# Pairing a minibinder with an exposed strand of phosphopantetheine adenylyltransferase

The edge of a β-sheet poses a double chemical problem. Its backbone needs precisely aligned hydrogen-bond partners, while the side chains around it need a complementary surface that does not strand polar groups away from water. On phosphopantetheine adenylyltransferase from Thermoproteaceae, such a strand is flanked by helices bearing both hydrophobic and charged residues. The binder is a 75-residue miniprotein. All structures and outcomes here are computed, so each change in binding is a prediction rather than a measurement.

Target sequence: MLRAKSMRKVAVGGTFDTLHTGHTALLFTALNYGRKVLVGVTSDEFAQAYKAYKVKPLKIRLLNLRSLIKELGGNDRDVIIDVINDPYGPTIVDPTIDAIVVSLETLPRAIEINNLRRERGLRPLYIIAVPIIKDGFGNKISSTLIRDRTGTRELNG

Starting binder: MSPFELFLKLLENAPPNVFYLLVYDPITGKAEVFKVELKGKTVKIVLLMGNDKEILEEIAKAFKEVFGMDAELEN

A model of the two together, with the target as the first chain:
């Protein structure tokens, strides 16, 4: 049984360019712990500044992201999508955010955010990290996890 | 005491150079708790509740890549 929603607002951020099981794990975790979930999505300008390859337009990234959130049981009342132009977004100014969900690769960003929050007199965020899931031949989270979250069974689909 | 309950309690009194992490695997539901202590150019990473040493190395790699910090691992 999943942990009850114990946090007022949980933040998760990313570019969400080509969605993969790592993104699913981050979003699933945020939805499980947050009564509200704030999803920060990088703008085209900010995302492209850090990539050698062409990132999909924000409009496309948002369309795919909203579809995934819906599959995970998220809804418009509880999930707020915000376009961010910097690595912090609202996490360094919004006192109502209780926690941040990160990958182990982006964990140092969460530490930096908590240092900035402390400097601004804000309560530090709970940091919930998702490990890289290695299953089989290095595969990440399977479609079974998505199905269990939504209550849909693949075998009879 | 569950890892999540420990994690909540630890943050209430964390010193400025100390951070606590809940590492949560959504496939298995397994949660582990780590302490990260910043000491200038080194980071001390302690496994407080759990047994996955690979996670210690992944955390250390992230701090090396982003901040150039060397890690001291303890489990």
């Amino acid at each position: 049984m999943l942990r009850a929603k114990s946090m007022r607002k949980v933040a998760v951020g990313g570019t969400f360019d080509t969605l993969h099981t790592g993104h699913t794990a981050l979003l699933f975790t945020a939805l499980n712990y947050g009564r509200k979930v704030l999803v920060g999505v990088t703008s085209d300008e900010f995302a492209q500044a850090y990539k050698a390859y062409k990132v999909k337009p924000l409009k496309i990234r948002l369309l795919n992201l909203r579809s995934l959130i819906k599959e995970l049981g998220g809804n418009d009342r509880d999930v707020i999508i915000d376009v961010i132009n910097d690595p912090y977004g609202p996490t360094i100014v919004d006192p109502t955010i209780d926690a941040i969900v990160v990958s182990l690769e982006t964990l140092p960003r969460a530490i930096e955010i908590n240092n900035l929050r402390r400097e601004r007199g804000l309560r530090p965020l709970y940091i919930i990290a998702v490990p890289i899931i290695k299953d089989g031949f290095g595969n990440k989270i399977s479609s079974t996890l998505i199905r269990d979250r939504t209550g849909t069974r693949e075998l009879n689909g | 005491m569950s890892p999540f309950e420990l994690f909540l309690k630890l943050l209430e009194n964390a010193p400025p150079n100390v951070f606590y992490l809940l590492v949560y695997d959504p496939i298995t539901g397994k949660a582990e708790v780590f302490k990260v202590e910043l000491k200038g150019k080194t980071v001390k990473i302690v496994l407080l509740m759990g047994n996955d040493k690979e996670i210690l190395e992944e955390i250390a790699k992230a701090f090396k890549e982003v901040f150039g910090m060397d890690a001291e691992l303890e489990n």

The binder's first strand pairs through Leu22 and Tyr24 with the backbone of target Ile127 and Ala129. Its first helix covers target Tyr126, and its second lies along the target helix running from Leu104 past Ile111. Each candidate carries replacements in the binder and is compared with the incumbent, the best design so far.

## Phe19→Leu + Tyr24→Val + Pro26→Asp

Together, Phe19→Leu + Tyr24→Val + Pro26→Asp are predicted to destabilize the complex severely, and the start remains the incumbent. There, Phe19 rests against target Ile111, Asn114 and Asn115, Tyr24 against target Thr29 and Tyr33, and Pro26 in a hydrophobic patch around target Ala25 and Phe28. Burying a carboxylate in that patch could be costly, but the candidate cannot be reliably placed, and no single replacement can be blamed.

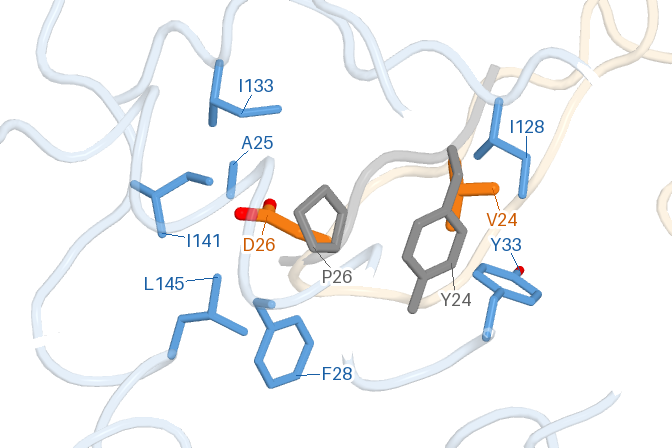
Pro26→Asp + Tyr24→Val overlaid on the starting pose near target Ala25, Phe28 and Tyr33, with old side chains gray, new ones orange and target residues blue. The close-ups each come from a single predicted structure, whose polar contacts are dashed; the text goes by what most predictions agree on, which may be fewer bonds.

## Tyr24→Lys

Tyr24→Lys is expected to help greatly, and this candidate becomes the incumbent. The backbone pairing with target Ala129 survives, while ring contacts with target Thr29 and Tyr33 give way to a hydrogen bond to Tyr33. Binder Pro26 also loses touch with target Leu145. A flexible chain with a polar tip may fit this end of the strand more easily than a rigid ring.

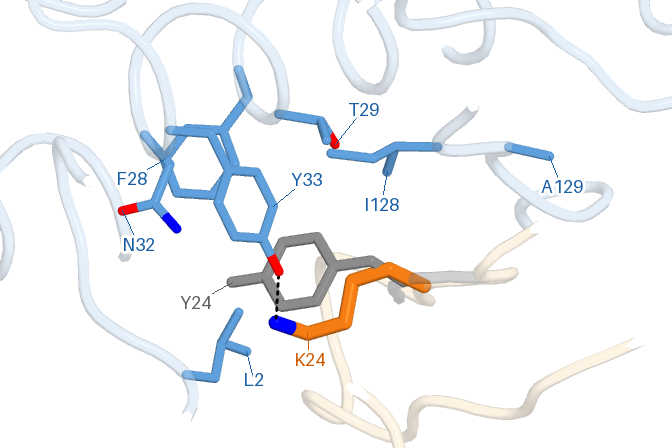
Tyr24→Lys beside target Thr29, Tyr33 and Ala129.

## Val66→Arg

In the second helix, Val66→Arg is predicted to stabilize the complex and is carried forward. Arginine retains valine's contact with target Pro108 and reaches target Glu112 to form a salt bridge. Its length and charge plausibly outweigh the repulsion from nearby target Arg109.

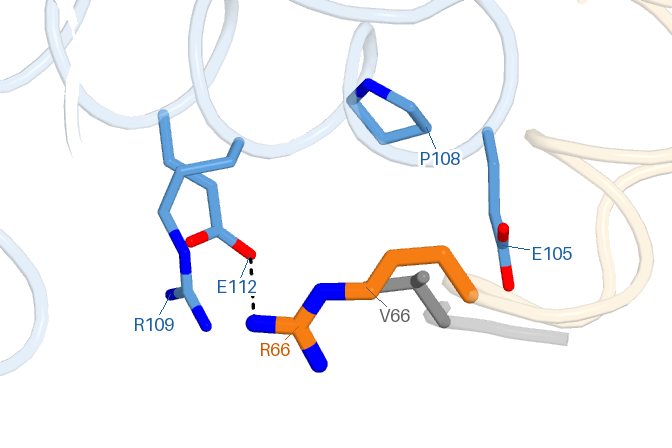
Val66→Arg with target Pro108, Arg109 and Glu112.

## Leu21→Val

Leu21→Val is expected to help and joins the incumbent. Both side chains project from the first strand onto target Leu107 and Ile127, but with valine present, binder Val23 also reaches target Leu104. The smaller, β-branched residue may favor the strand conformation or let the surfaces settle closer.

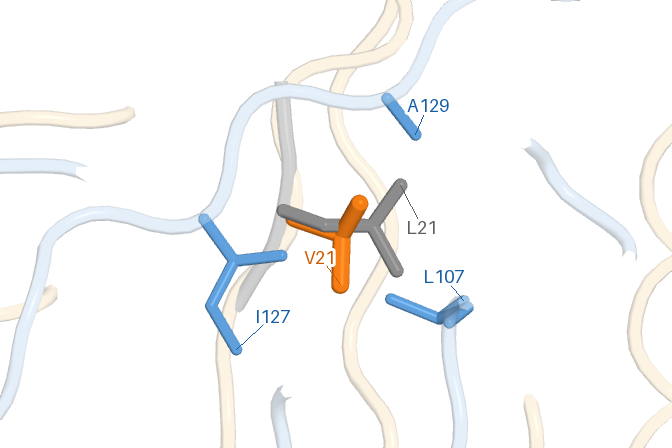
Leu21→Val near target Leu107, Ile127 and Ala129.

## Phe4→Ala + Phe7→Met + Glu58→Val

Predicted binding is essentially unchanged by Phe4→Ala + Phe7→Met + Glu58→Val, so the incumbent stays. In the first helix, position 4 loses target Tyr33, and position 7 keeps target Tyr126 but loses Ile127 and Ile128. Val58 touches target Leu104 and Ile132 as glutamate does. New contacts, such as binder Ile59 with target Leu104, may offset the losses.

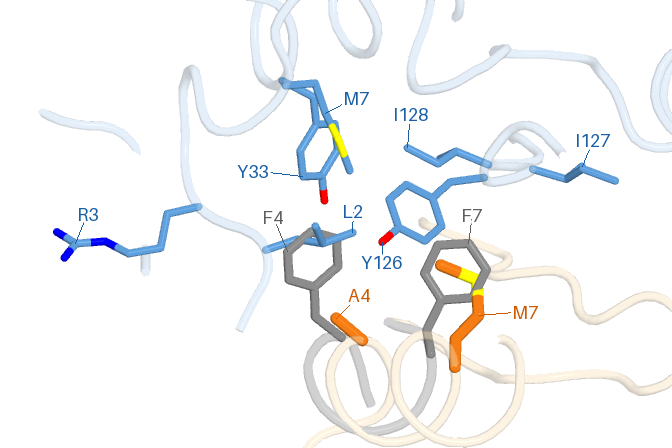
Phe4→Ala + Phe7→Met with target Leu2, Tyr33 and Tyr126.

## Phe4→Ile

Phe4→Ile is expected neither to help nor to hurt, and is set aside. Isoleucine keeps the contact with target Leu2 but falls short of target Tyr33, suggesting that the ring's extra reach contributes little.

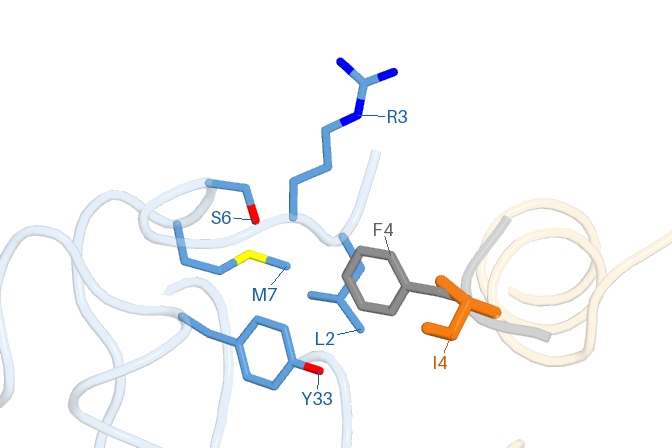
Phe4→Ile near target Leu2 and Tyr33.

## Tyr20→Gln

Tyr20→Gln is predicted to destabilize the complex, so tyrosine stays. Either residue only grazes target Ile127, and the contacts do not explain the result. Tyrosine may instead support the binder's own first strand.

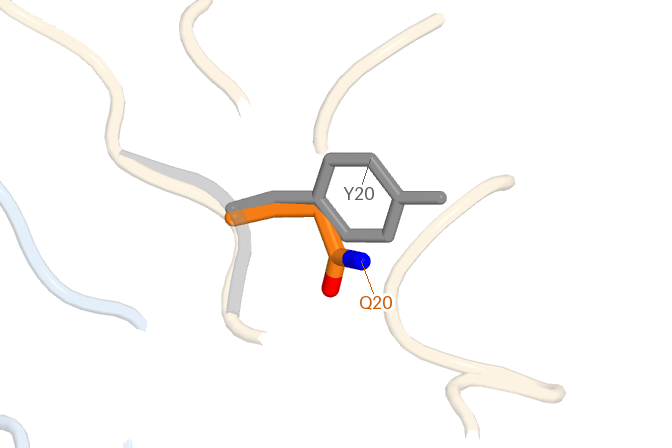
Tyr20→Gln, with no target residue close enough to be drawn.

## Pro26→Val

The loop replacement Pro26→Val makes no clear predicted difference and is not adopted. Valine still meets target Ala25 and Phe28, exchanging target Val130 and Ile133 for Thr29 and Ile146. The patch seems to accept another compact hydrophobic residue. Binder Lys24 loses its hydrogen bond to target Tyr33, so that bond alone is unlikely to explain lysine's advantage.

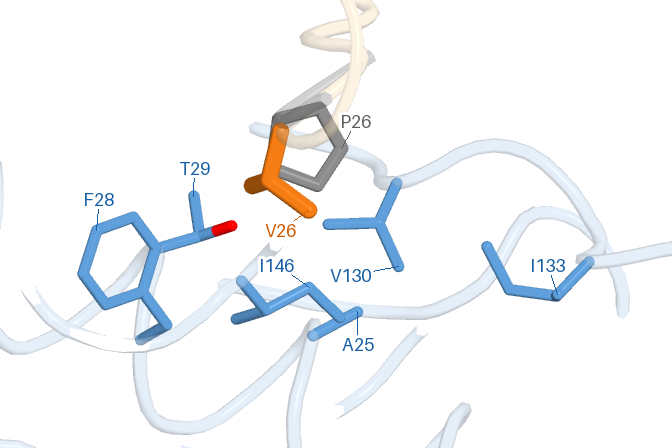
Pro26→Val among target Ala25, Phe28, Thr29 and Ile146.

## Val23→Phe + Pro26→Tyr + Ile55→Val

The combination Val23→Phe + Pro26→Tyr + Ile55→Val is expected to hurt and is dropped. Phe23 adds contacts with target Ala129 and Val130, while Val55 stays against target Leu104. Tyr26 leaves target Ala25, Val130 and Ile133 and hydrogen-bonds to target Asn32 and Tyr33, as binder Lys24 loses its own bond to the latter. The added rings may distort the fit, though their effects cannot be separated.

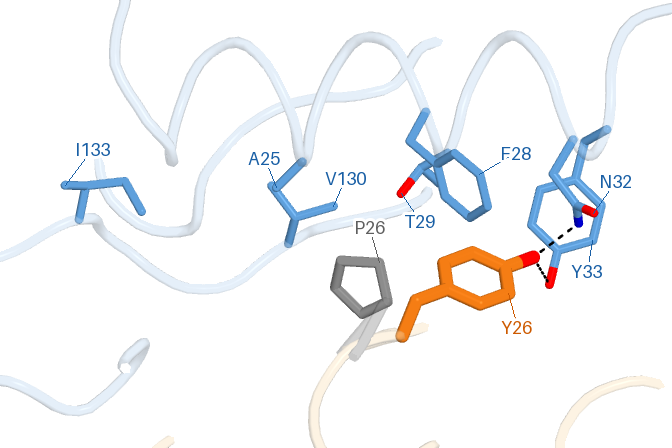
Pro26→Tyr beside target Phe28, Asn32 and Tyr33.

## Glu5→Met

With Glu5→Met, predicted stability stays level and the incumbent stands. Neither side chain makes a lasting target contact from this first-helix position, so the added hydrophobic surface has no evident partner.

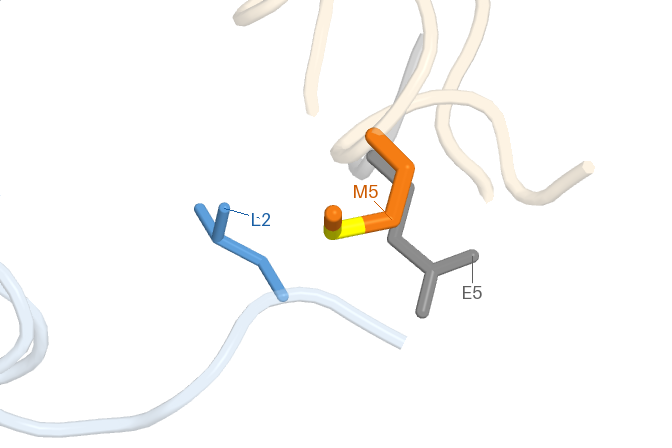
Glu5→Met near target Leu2.

## Ile55→Leu

Ile55→Leu is predicted to be neutral and is not retained. Moving the branch point loosens this second-helix contact, leaving leucine just brushing target Leu104 and Pro131. Meanwhile, binder Pro26 and Ile27 gain target Phe137, and Ile27 loses target Ile133, apparently an even exchange.

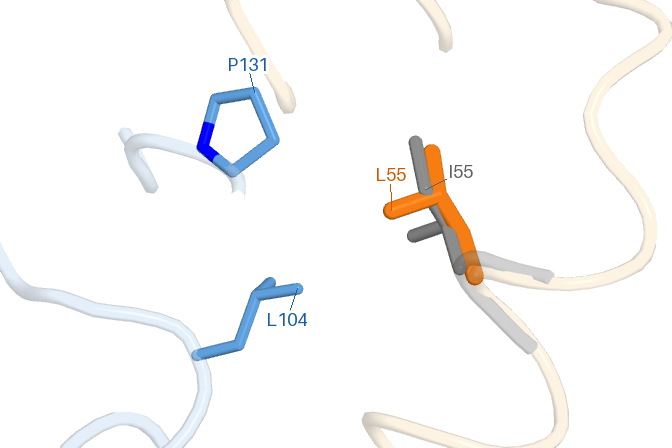
Ile55→Leu with target Leu104 and Pro131.

## Phe4→Leu + Phe7→Leu + Thr28→Ser

Little change is expected from Phe4→Leu + Phe7→Leu + Thr28→Ser, and the incumbent holds. Leu4 preserves contact with target Leu2 and Tyr33, Leu7 keeps only target Tyr126, and Ser28 gives up a glancing loop contact with target Arg149. Again, the first helix seems not to depend on these rings.

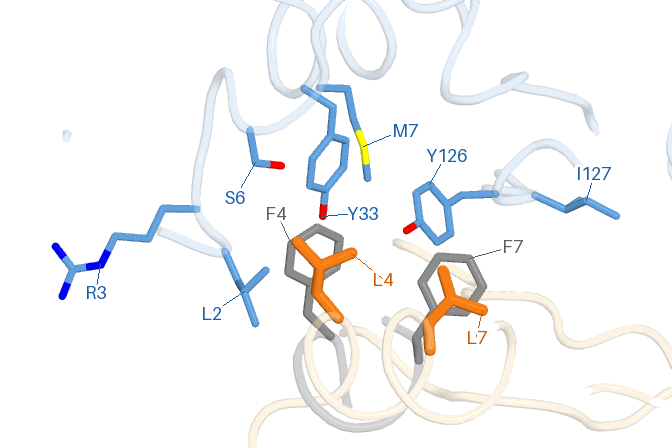
Phe4→Leu + Phe7→Leu near target Leu2, Tyr33 and Tyr126.

## Phe19→Ile

Phe19→Ile is expected to hurt and is not carried forward. This strand position keeps target Ile111 but trades target Asn114 for Ile127. Losing touch with the polar part of the target helix may be the cost, which hydrophobic contact alone does not seem to repay.

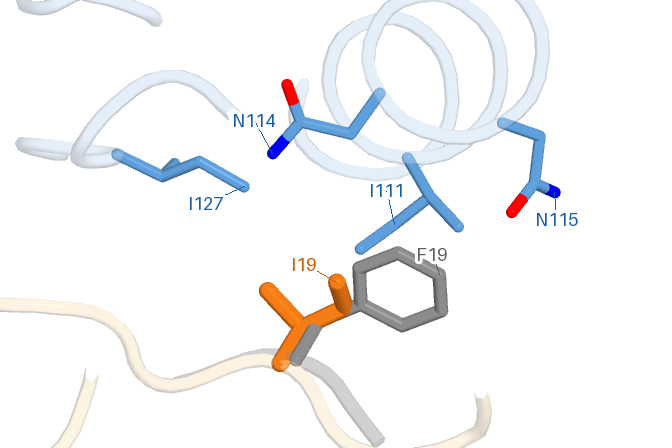
Phe19→Ile among target Ile111, Asn114 and Ile127.

## Ser2→Asp

Ser2→Asp leaves the modelled complex about as stable as before, and serine stays. Neither residue engages the target steadily from the binder's amino terminus, so the new charge probably faces solvent.

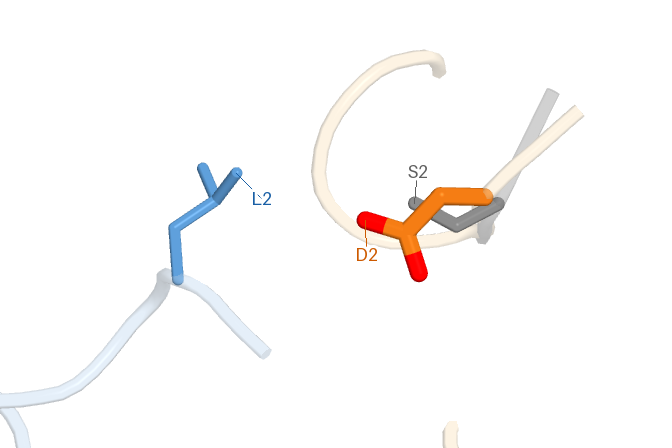
Ser2→Asp near target Leu2.

## Phe67→Ile

No appreciable effect is predicted for Phe67→Ile, which is set aside. This second-helix position keeps target Pro108 and loses target Glu112. Binder Arg66 also exchanges its salt bridge for a hydrogen bond to the backbone of target Glu105, suggesting that arginine has more than one useful arrangement.

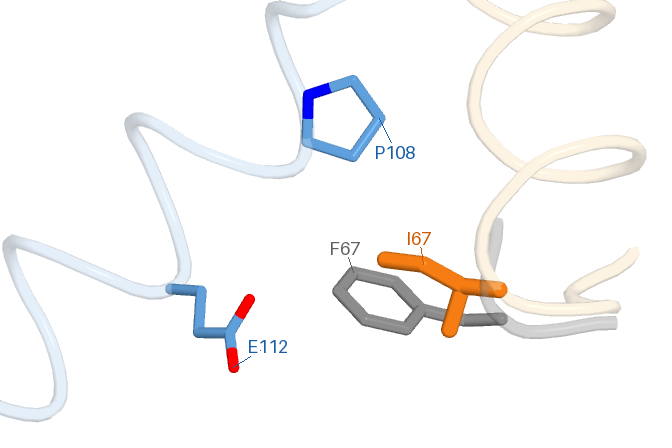
Phe67→Ile beside target Pro108 and Glu112.

## Leu11→Gln + Phe19→Asp + Phe34→Tyr

Leu11→Gln + Phe19→Asp + Phe34→Tyr is predicted to stabilize the complex, and all three enter the incumbent. Gln11 leaves target Pro124, stays against target Tyr126 and hydrogen-bonds to the backbone of target Leu125. Asp19 retains target Ile111 and Asn114, now hydrogen-bonding to the latter, and adds contact with target Ile127 and a salt bridge to target Arg118. Position 34, on the second strand, has no steady target contact before or after.

Nearby, binder Glu12 gains a hydrogen bond to target Tyr126, and the backbone of binder Val18 gains one to target Arg118. Matched polar partners plausibly repay the cost of shedding water, but the credit belongs to the set.

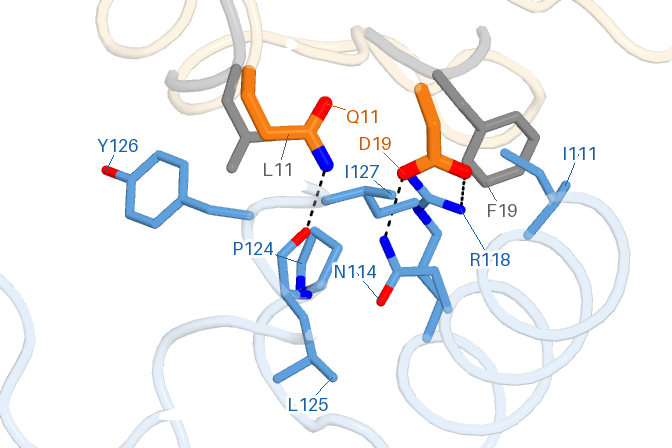
Leu11→Gln + Phe19→Asp with target Asn114, Arg118, Leu125 and Tyr126.

## Gln11→Val + Leu22→Ile + Val36→Tyr

Gln11→Val + Leu22→Ile + Val36→Tyr is expected to hurt badly, leaving the incumbent in place. Valine cannot make glutamine's hydrogen bond to target Leu125, and binder Glu12 loses target Tyr126. Ile22 preserves the strand pairing, while Tyr36, on the second strand, adds target Leu107 to the existing contact with Ile111. Lost polar bonds and crowding are both possible causes, and neither is isolated.

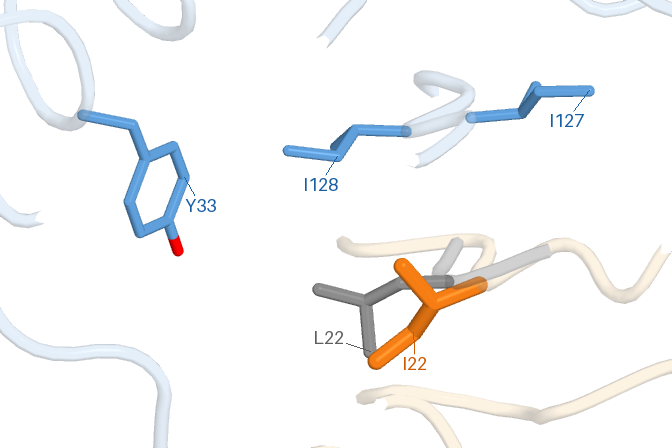
Leu22→Ile near target Tyr33, Ile127 and Ile128.

## Phe4→Glu + Phe7→Ser + Pro16→Asp

Predicted binding hardly moves with Phe4→Glu + Phe7→Ser + Pro16→Asp, and none is kept. Position 4 trades target Arg3, Met7 and Tyr33 for Leu2, and Ser7 withdraws from the target strand. In the loop, Asp16 preserves the backbone hydrogen bond to target Arg118 and also lies against that residue. This may compensate, or the lost ring contacts may simply matter little.

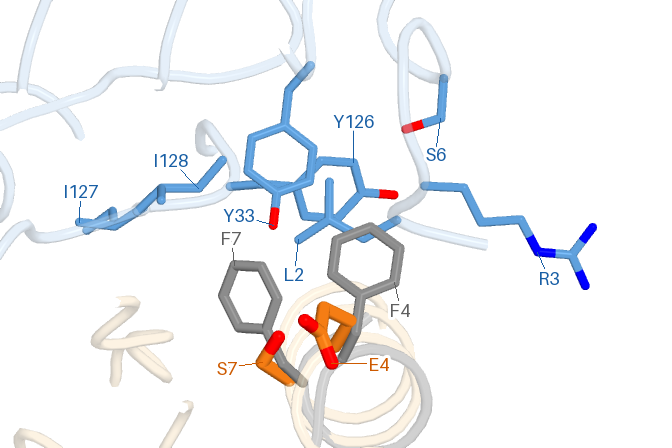
Phe4→Glu + Phe7→Ser with target Leu2, Arg3, Tyr33 and Tyr126.

## Glu54→Asn

Glu54→Asn is expected to make no real difference, so glutamate remains. The replacement removes a salt bridge between the second helix and target Lys134. Such pairs often contribute little where water competes for both charges, which may apply here.

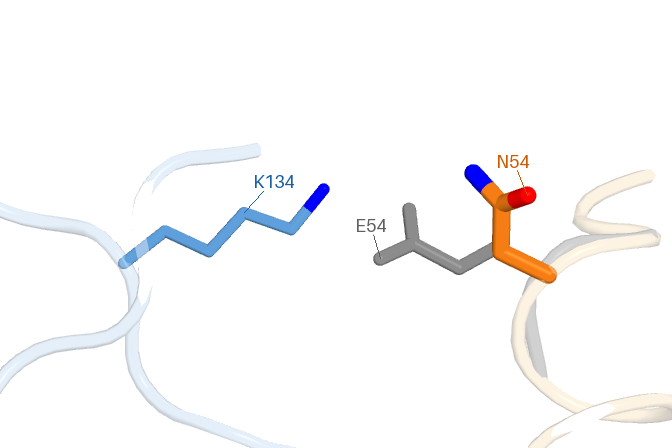
Glu54→Asn beside target Lys134.

## The resulting complex

The best design carries Leu11→Gln + Phe19→Asp + Leu21→Val + Tyr24→Lys + Phe34→Tyr + Val66→Arg. It is predicted to form a far more stable complex than the start, with a confidently modelled interface.

Final binder: MSPFELFLKLQENAPPNVDYVLVKDPITGKAEVYKVELKGKTVKIVLLMGNDKEILEEIAKAFKERFGMDAELEN

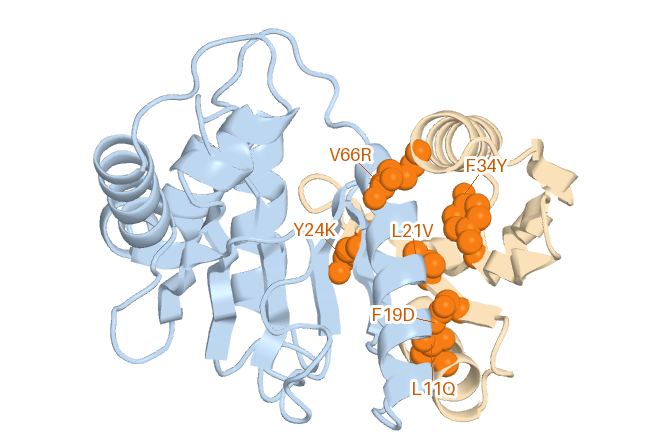
The whole final complex, with the target pale blue, the binder pale orange and side chains that differ from the start as orange spheres.

## What this target wants from a binder

The predictions favor a strand that pairs with target Ile127 and Ala129 through binder positions 22 and 24. Lysine at 24, beside target Tyr33, gives the largest predicted gain from a single replacement, and compact valine is preferred to leucine at 21. Position 26 accepts proline or valine against target Ala25 and Phe28. The binder's second helix covers target Leu104, Leu107, Pro108 and Ile111 largely with hydrophobic side chains. Arginine is favored over valine at 66, although its salt bridge is absent from the final model.

Near target Asn114, Arg118 and the Leu125 backbone, the predictions favor polar partners, supplied by binder Asp19 and Gln11 in a set that includes Tyr34. They are largely indifferent to the replacements tried at binder positions 2, 4, 5, 7, 54 and 67.

They disfavor isoleucine at 19 and glutamine at 20, even though the latter hardly meets the target. Combinations that put aspartate or tyrosine at 26, add rings at 23 or 36, or remove glutamine from 11 also fare poorly, though the individual causes remain unresolved. Across the series, predicted stability seems to depend more on matching size and polarity to each part of the site than on adding contact.